Researcher: The target is ferrous iron transport protein A from Bacillota: MTKLSNLKPGQSGIIKNINLDGSARRRIMQLGITEGESIRVEKYAPLGDPLEISIRGYNLCFRKSEAEKIILV

The starting binder is this nanobody: EVQLVESGGGLVQAGGSLRLSCAASGFTVSLYIMYWYRQAPGKQRVVVASIMDDGDTKYSNSVKGRFTISRDNAKNTVYLQMNSLKPEDTAVYYCARLSGIRPTDIDHWGQGTQVTVSS

Predicted starting complex, target first:
Amino acid sequence: MTKLSNLKPGQSGIIKNINLDGSARRRIMQLGITEGESIRVEKYAPLGDPLEISIRGYNLCFRKSEAEKIILV
Amino acid sequence: EVQLVESGGGLVQAGGSLRLSCAASGFTVSLYIMYWYRQAPGKQRVVVASIMDDGDTKYSNSVKGRFTISRDNAKNTVYLQMNSLKPEDTAVYYCARLSGIRPTDIDHWGQGTQVTVSS
């Protein structure tokens, strides 16, 4: 099972599941981070957290703990 | 103006301890992700530890279990407690701030403080 946090810079995947709950899940989905969307990892900060991702042509900053909860096809 | 000023370096015997301080001015340290880096003679500057804005910490494998990054928000200061020091820990240690604009890049560095570990 591939997590968003398993991707190297420049790699992409299709979101299968978002294993966040409550307000964190709602916020992520309101940002356009939903199942079926293509997401790409751009860069990791030193020591691997946070990471910059791109989706729908714009960039967002994720904590590694959030990226670990996003499962890719 | 953003400034980072390291202190606490010095000469210490192997097995000993030192605590480094990084006094920050021009910004609130708890709003940023802060790092310690080190540069050994003839080598590139490498990351040692990070403290996240929420207080979570991370370490390079070479220092994990021996070094602890912390901060005192009231003093606007970041610390590096270095225990069980080894000669290979000899380096100039730098405090660094992660950019709030490009949050994968360092945007400010301190001048550094020398740590020398004798055998």

Where do they meet?

Modeller: At a target loop containing Ala45, Pro46, Leu47, Asp49 and Pro50, along with nearby Lys43, Glu52, Cys61 and Arg63. The binder's CDR1 and framework rest on that loop's nonpolar residues, CDR2 faces Asp49 and Arg63, and CDR3 reaches the strands. Numbering is sequential along each chain, not by an antibody scheme. Every structure and outcome here comes from computation rather than experiment.

Researcher: The first round pairs p.Met52Leu with p.Ile101Arg. Would binding be unaffected?

Modeller: No, it is predicted to rise, and both mutations enter the running best. In CDR2, Leu52 lies against target Asp49 and Arg63, as methionine does. In CDR3, neither residue at 101 holds a lasting contact. The contacts don't explain the gain, and neither mutation can take sole credit.

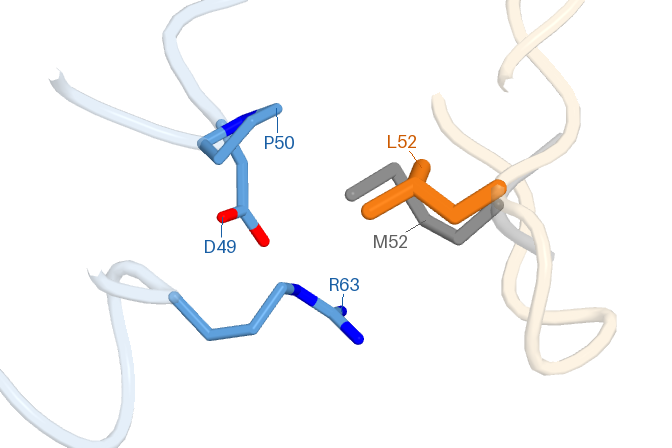
The site of p.Met52Leu, with the old side chain gray, the new one orange, and target Asp49, Pro50 and Arg63 blue. Only one of the repeated predictions is pictured each time, with dashes for its possible hydrogen bonds; the description keeps to bonds found in a majority of the models.

Researcher: How does p.Leu52Thr affect the thermodynamic favourability of binding?

Modeller: It goes down in the prediction. Threonine hydrogen-bonds to target Arg63 but leaves Asp49. Binder Asp53 gains a salt bridge to Arg63, while binder Asp56 and Lys58 lose theirs to Arg63 and Asp49 respectively. Leucine's bulk may help organise these charges.

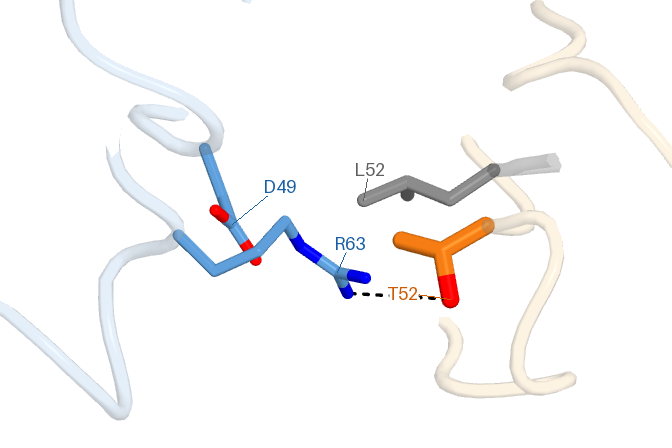
The mutation p.Leu52Thr beside target Asp49 and Arg63.

Researcher: What would you expect from p.Gly100Ile?

Modeller: Expect roughly unchanged binding, so glycine stays. Neither residue at this CDR3 position settles against the target.

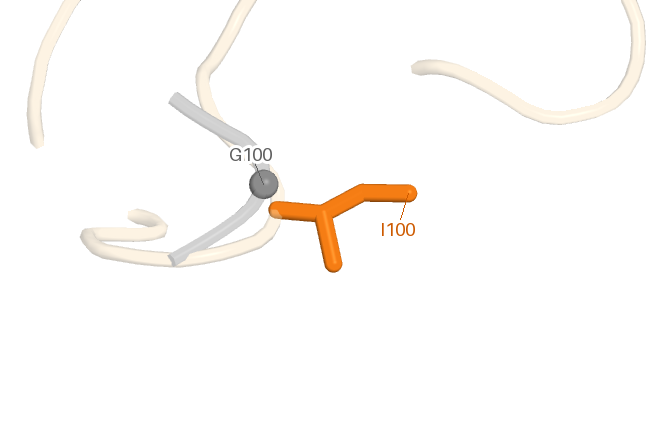
The mutation p.Gly100Ile, with no target residue near enough to draw.

Researcher: Would p.Leu52Gln leave binding as it is?

Modeller: No, predicted binding drops. Glutamine still leans on target Arg63, but trades packing against Asp49 for a hydrogen bond to its backbone. That bond may not repay the cost of taking an amide out of water.

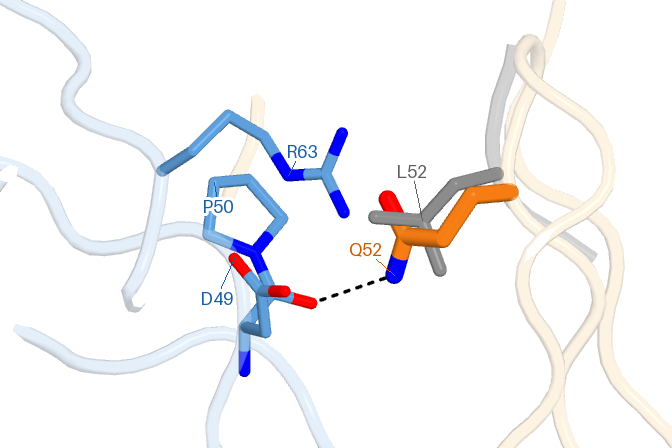
The mutation p.Leu52Gln near target Asp49, Pro50 and Arg63.

Researcher: How does favourability respond to p.Asp54Lys?

Modeller: It is computed to fall. Asp54 in CDR2 forms a salt bridge with target Arg63, whereas lysine puts a positive charge there, probably repelling it. Binder Asp53 picks up a bridge to Arg63, but binder Lys58 loses its bridge to target Asp49.

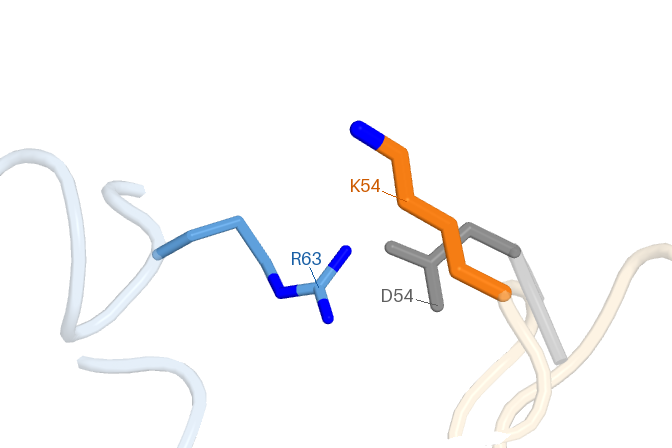
The mutation p.Asp54Lys beside target Arg63.

Researcher: What should happen with p.Ser50Val and p.Tyr59Leu together?

Modeller: Expect weaker binding. Both CDR2 positions originally just graze target Leu47. Val50 now packs against it, while Leu59 remains marginal. Binder Thr104 gains a hydrogen bond to target Glu52, but binder Lys58's bridge to target Asp49 disappears, which may outweigh the gains.

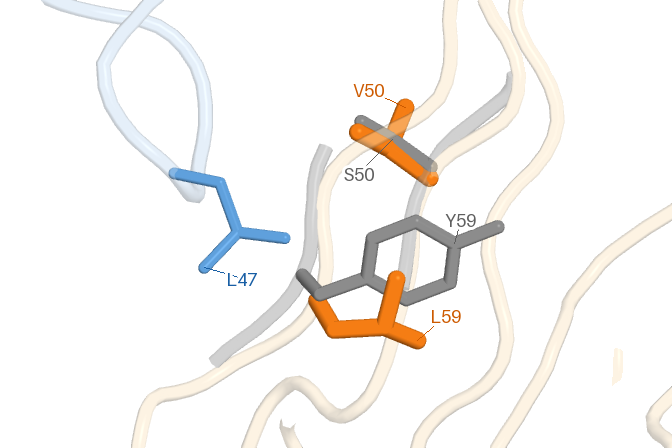
The mutations p.Ser50Val and p.Tyr59Leu around target Leu47.

Researcher: Is binding indifferent to p.Asp54Tyr with p.Lys58Leu?

Modeller: No, modelled binding drops. Tyr54 only brushes target Arg63, and Leu58, also in CDR2, keeps contact with target Leu47 but lets go of Asp49. Each mutation removes a salt bridge, a plausible cost, though this round cannot apportion it.

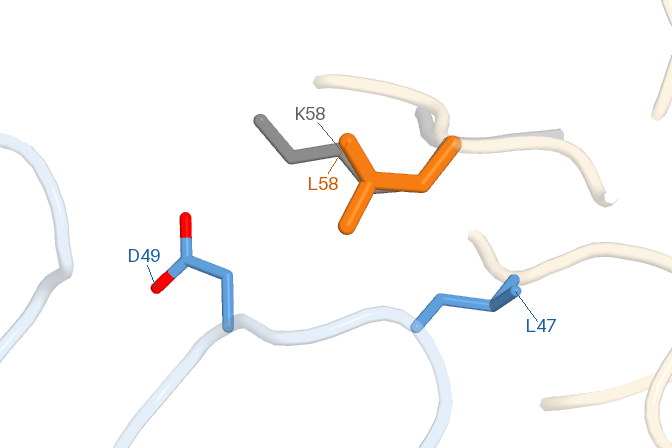
The mutation p.Lys58Leu beside target Leu47 and Asp49.

Researcher: What do p.Tyr35Arg and p.Asp105Gly do to favourability?

Modeller: It is predicted to fall sharply. Tyr35 in CDR1 rests on target Pro46 and hydrogen-bonds to its backbone, while Asp105 in CDR3 pairs with target Lys43. Losing either could matter, but the variant cannot be placed reliably, so its contacts are unknown.

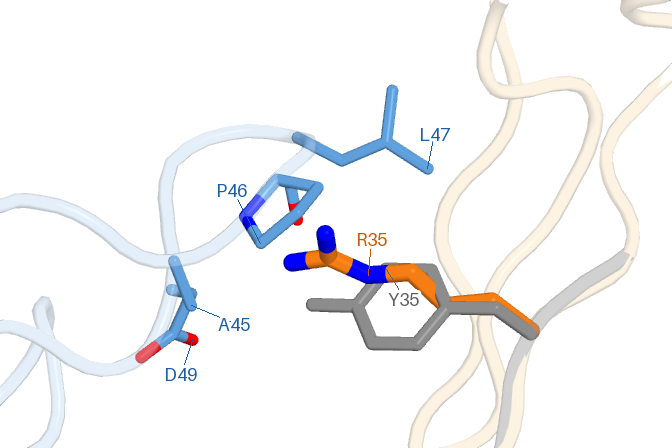
The mutation p.Tyr35Arg, laid onto the earlier design's pose, near target Ala45, Pro46, Leu47 and Asp49.

Researcher: What is your expectation for p.Asp54Phe plus p.Thr104His?

Modeller: Much weaker predicted binding, with no dependable model of the complex. Phenylalanine cannot reproduce Asp54's bridge to target Arg63. Thr104 in CDR3 nestles among target Lys43, Tyr44, Ala45 and Glu52, where a histidine ring might not fit.

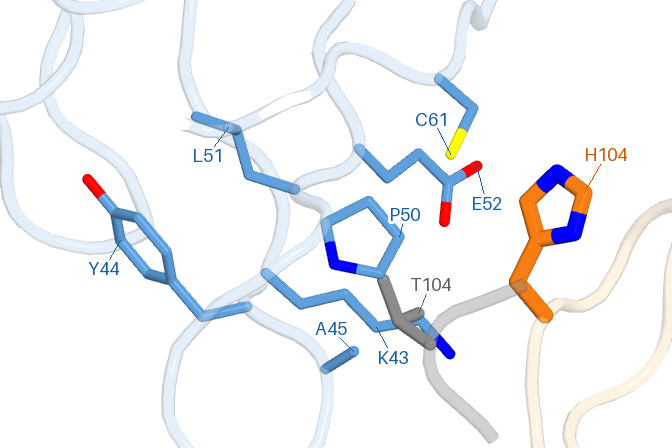
The mutation p.Thr104His among target residues including Lys43, Tyr44, Ala45 and Glu52.

Researcher: Would p.Ser50Ile with p.Asp56Gln leave binding unaffected?

Modeller: No, computed binding drops steeply. Isoleucine adds branched bulk where serine skims target Leu47. Glutamine removes the charge of CDR2's Asp56, which bridges to target Arg63 despite lying near the negative Asp49. With no trustworthy placement, either explanation is conjecture.

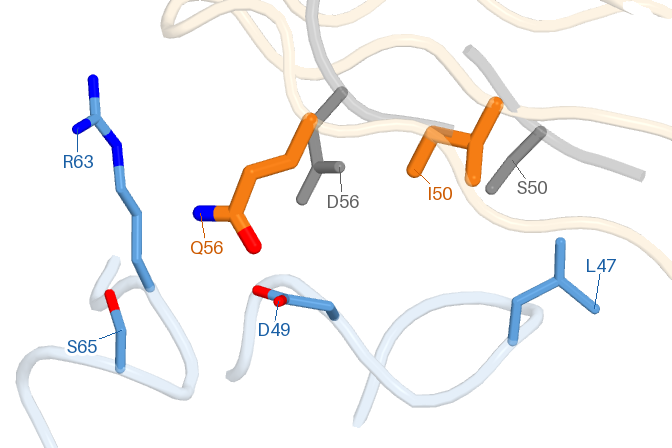
The mutations p.Ser50Ile and p.Asp56Gln near target Leu47, Asp49, Arg63 and Ser65.

Researcher: How is favourability affected by p.Ile33Tyr and p.Lys58Arg?

Modeller: It goes down in the model. Tyr33 in CDR1 sits on target Pro50, as isoleucine does. Arg58 retains lysine's packing against target Leu47 and Asp49, its bridge to Asp49, and its proximity to the like-charged Arg63. These contacts leave the decline unexplained.

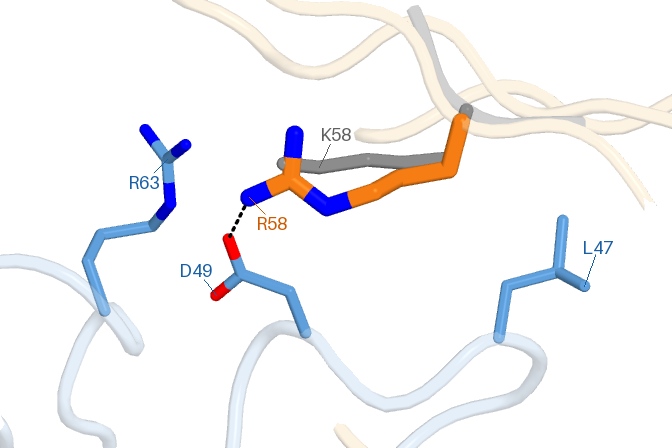
The mutation p.Lys58Arg beside target Leu47, Asp49 and Arg63.

Researcher: What would you expect if p.Leu52Ser were applied?

Modeller: Expect weaker binding. Serine loses target Asp49 and scarcely reaches Arg63. The salt bridges shift as with threonine: binder Asp53 gains one, while Asp56 and Lys58 lose theirs. This again suggests that a small polar residue fills the space poorly.

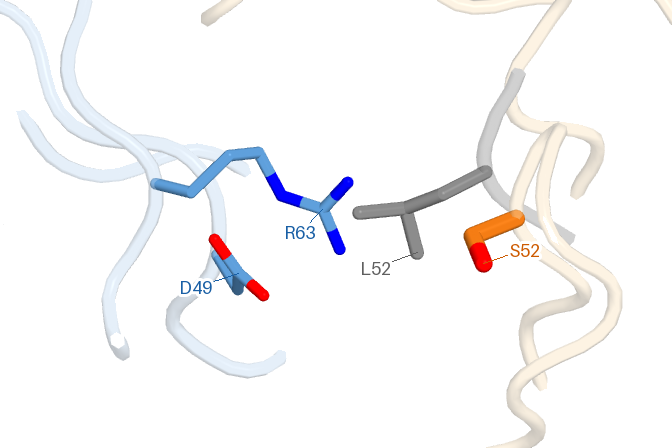
The mutation p.Leu52Ser beside target Asp49 and Arg63.

Researcher: Is p.Asp54Tyr neutral on its own?

Modeller: No, predicted binding drops. Tyrosine packs against target Arg63 in place of the salt bridge, and binder Leu52 loses touch with that arginine. Binder Asp56 is no longer close to target Asp49's like charge, but that relief seems insufficient.

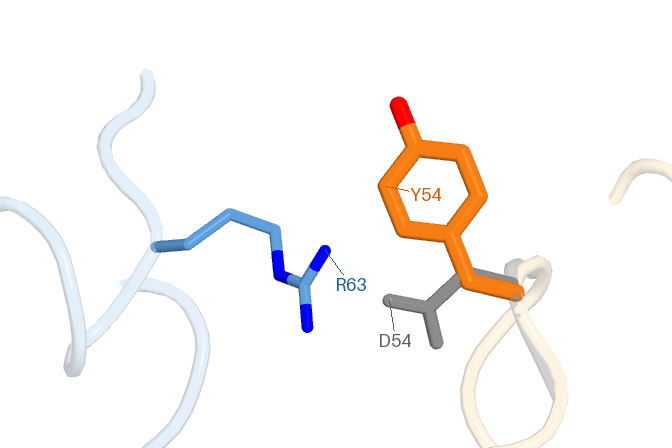
The mutation p.Asp54Tyr beside target Arg63.

Researcher: How does favourability change with p.Ser50Met and p.Asp56Glu?

Modeller: It is computed to go down. Met50 makes fuller contact with target Leu47 than serine does, and Glu56 keeps the bridge to target Arg63 while avoiding Asp49. Both look helpful, so the contacts don't account for the result.

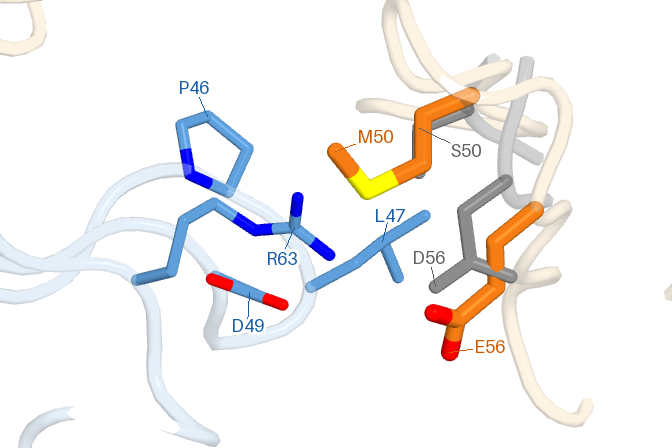
The mutations p.Asp56Glu and p.Ser50Met near target Pro46, Leu47, Asp49 and Arg63.

Researcher: What should follow from p.Pro103Tyr?

Modeller: Expect stronger binding, and it joins Leu52 and Arg101 in the running best. Proline touches target Cys61, whereas tyrosine lies against Glu52 and Asn59. Elsewhere in CDR3, Arg101 gains a backbone-to-backbone hydrogen bond with target Cys61, and Arg102 meets target Tyr58 and hydrogen-bonds to Asn59's backbone. Binder Thr104 gives up target Lys43 and Tyr44. Removing proline's constraint may let the loop align with the target strand.

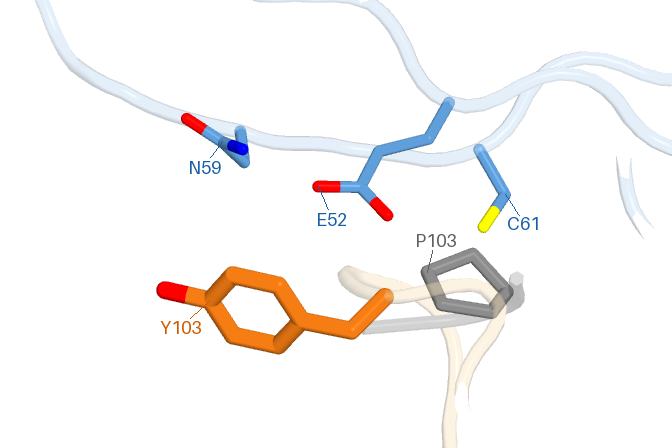
The mutation p.Pro103Tyr, with the old binder laid onto the new pose, near target Glu52, Asn59 and Cys61.

Researcher: Would p.Leu52Ala with p.Arg101Pro leave binding unchanged?

Modeller: No, it is predicted to drop greatly. Ala52 loses target Asp49 and hardly meets Arg63. Pro101 lacks a backbone amide hydrogen, and the bond to target Cys61 vanishes, as does arginine's proximity to the like-charged target Arg27. Binder Arg102 releases target Tyr58 and Asn59, and binder Tyr103 releases Glu52. Both mutations may contribute.

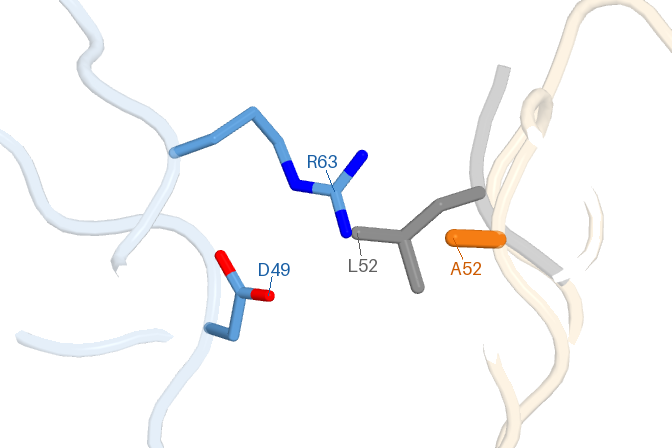
The mutation p.Leu52Ala beside target Asp49 and Arg63.

Researcher: What does p.Thr104Asn do to favourability?

Modeller: It falls a long way in the model. Threonine packs against target Ala45 and Glu52, hydrogen-bonding to Glu52 through both backbone and side chain. Asparagine loses that side-chain bond, although it adds contacts with target Lys43 and Pro50's backbone. Threonine's particular fit may matter more than extra partners.

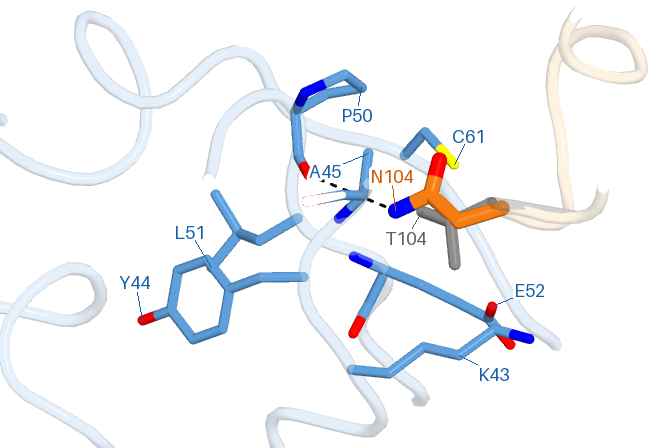
The mutation p.Thr104Asn among target residues including Lys43, Ala45, Pro50 and Glu52.

Researcher: What would you expect from p.Gly100Ile on this running best?

Modeller: Expect weaker binding this time. Position 100 still makes no lasting contact. Binder Tyr103 gains target Leu60 and Cys61, and binder Thr104 regains Lys43, but binder Arg101 loses its bond to Cys61, and Arg102 its hold on target Tyr58 and Asn59. Glycine's flexibility may matter once CDR3 follows the strand.

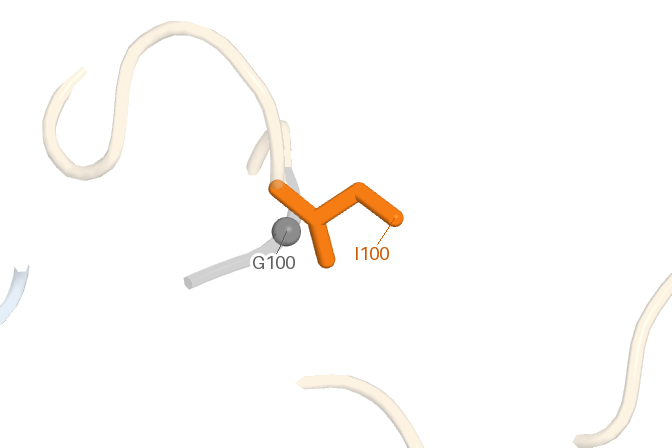
The mutation p.Gly100Ile, with no target residue in drawing range.

Researcher: Which design is best overall?

Modeller: The one carrying p.Met52Leu, p.Ile101Arg and p.Pro103Tyr. It is predicted to bind far better than the start, with moderate confidence in its interface. Its sequence is: EVQLVESGGGLVQAGGSLRLSCAASGFTVSLYIMYWYRQAPGKQRVVVASILDDGDTKYSNSVKGRFTISRDNAKNTVYLQMNSLKPEDTAVYYCARLSGRRYTDIDHWGQGTQVTVSS

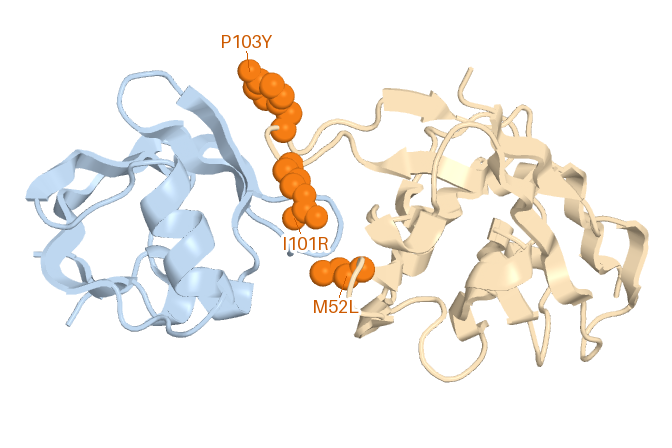
The whole final complex, with the target pale blue, the binder pale orange, and side chains that differ from the start as orange spheres.

Researcher: What does this target want from a binder?

Modeller: Around target Asp49 and Arg63, the predictions favour a sizeable nonpolar side chain at binder position 52, best represented by leucine, and a negative charge at 54. Binder Asp56, Lys58 and Asp105 supply further salt bridges, while Ile33, Tyr35, Val47 and Leu98 cover the target loop's nonpolar residues, though no round isolates any of these.

Along the target strands, they favour a CDR3 with flexible Gly100, backbone hydrogen bonds from Arg101 and Arg102, tyrosine at 103, and threonine's compact hydroxyl side chain at 104. They discourage small or polar residues at 52, positive or aromatic ones at 54, and larger ones at 104. Bulk at 50 and proline at 101 also look unpromising, although that evidence comes only from paired mutations.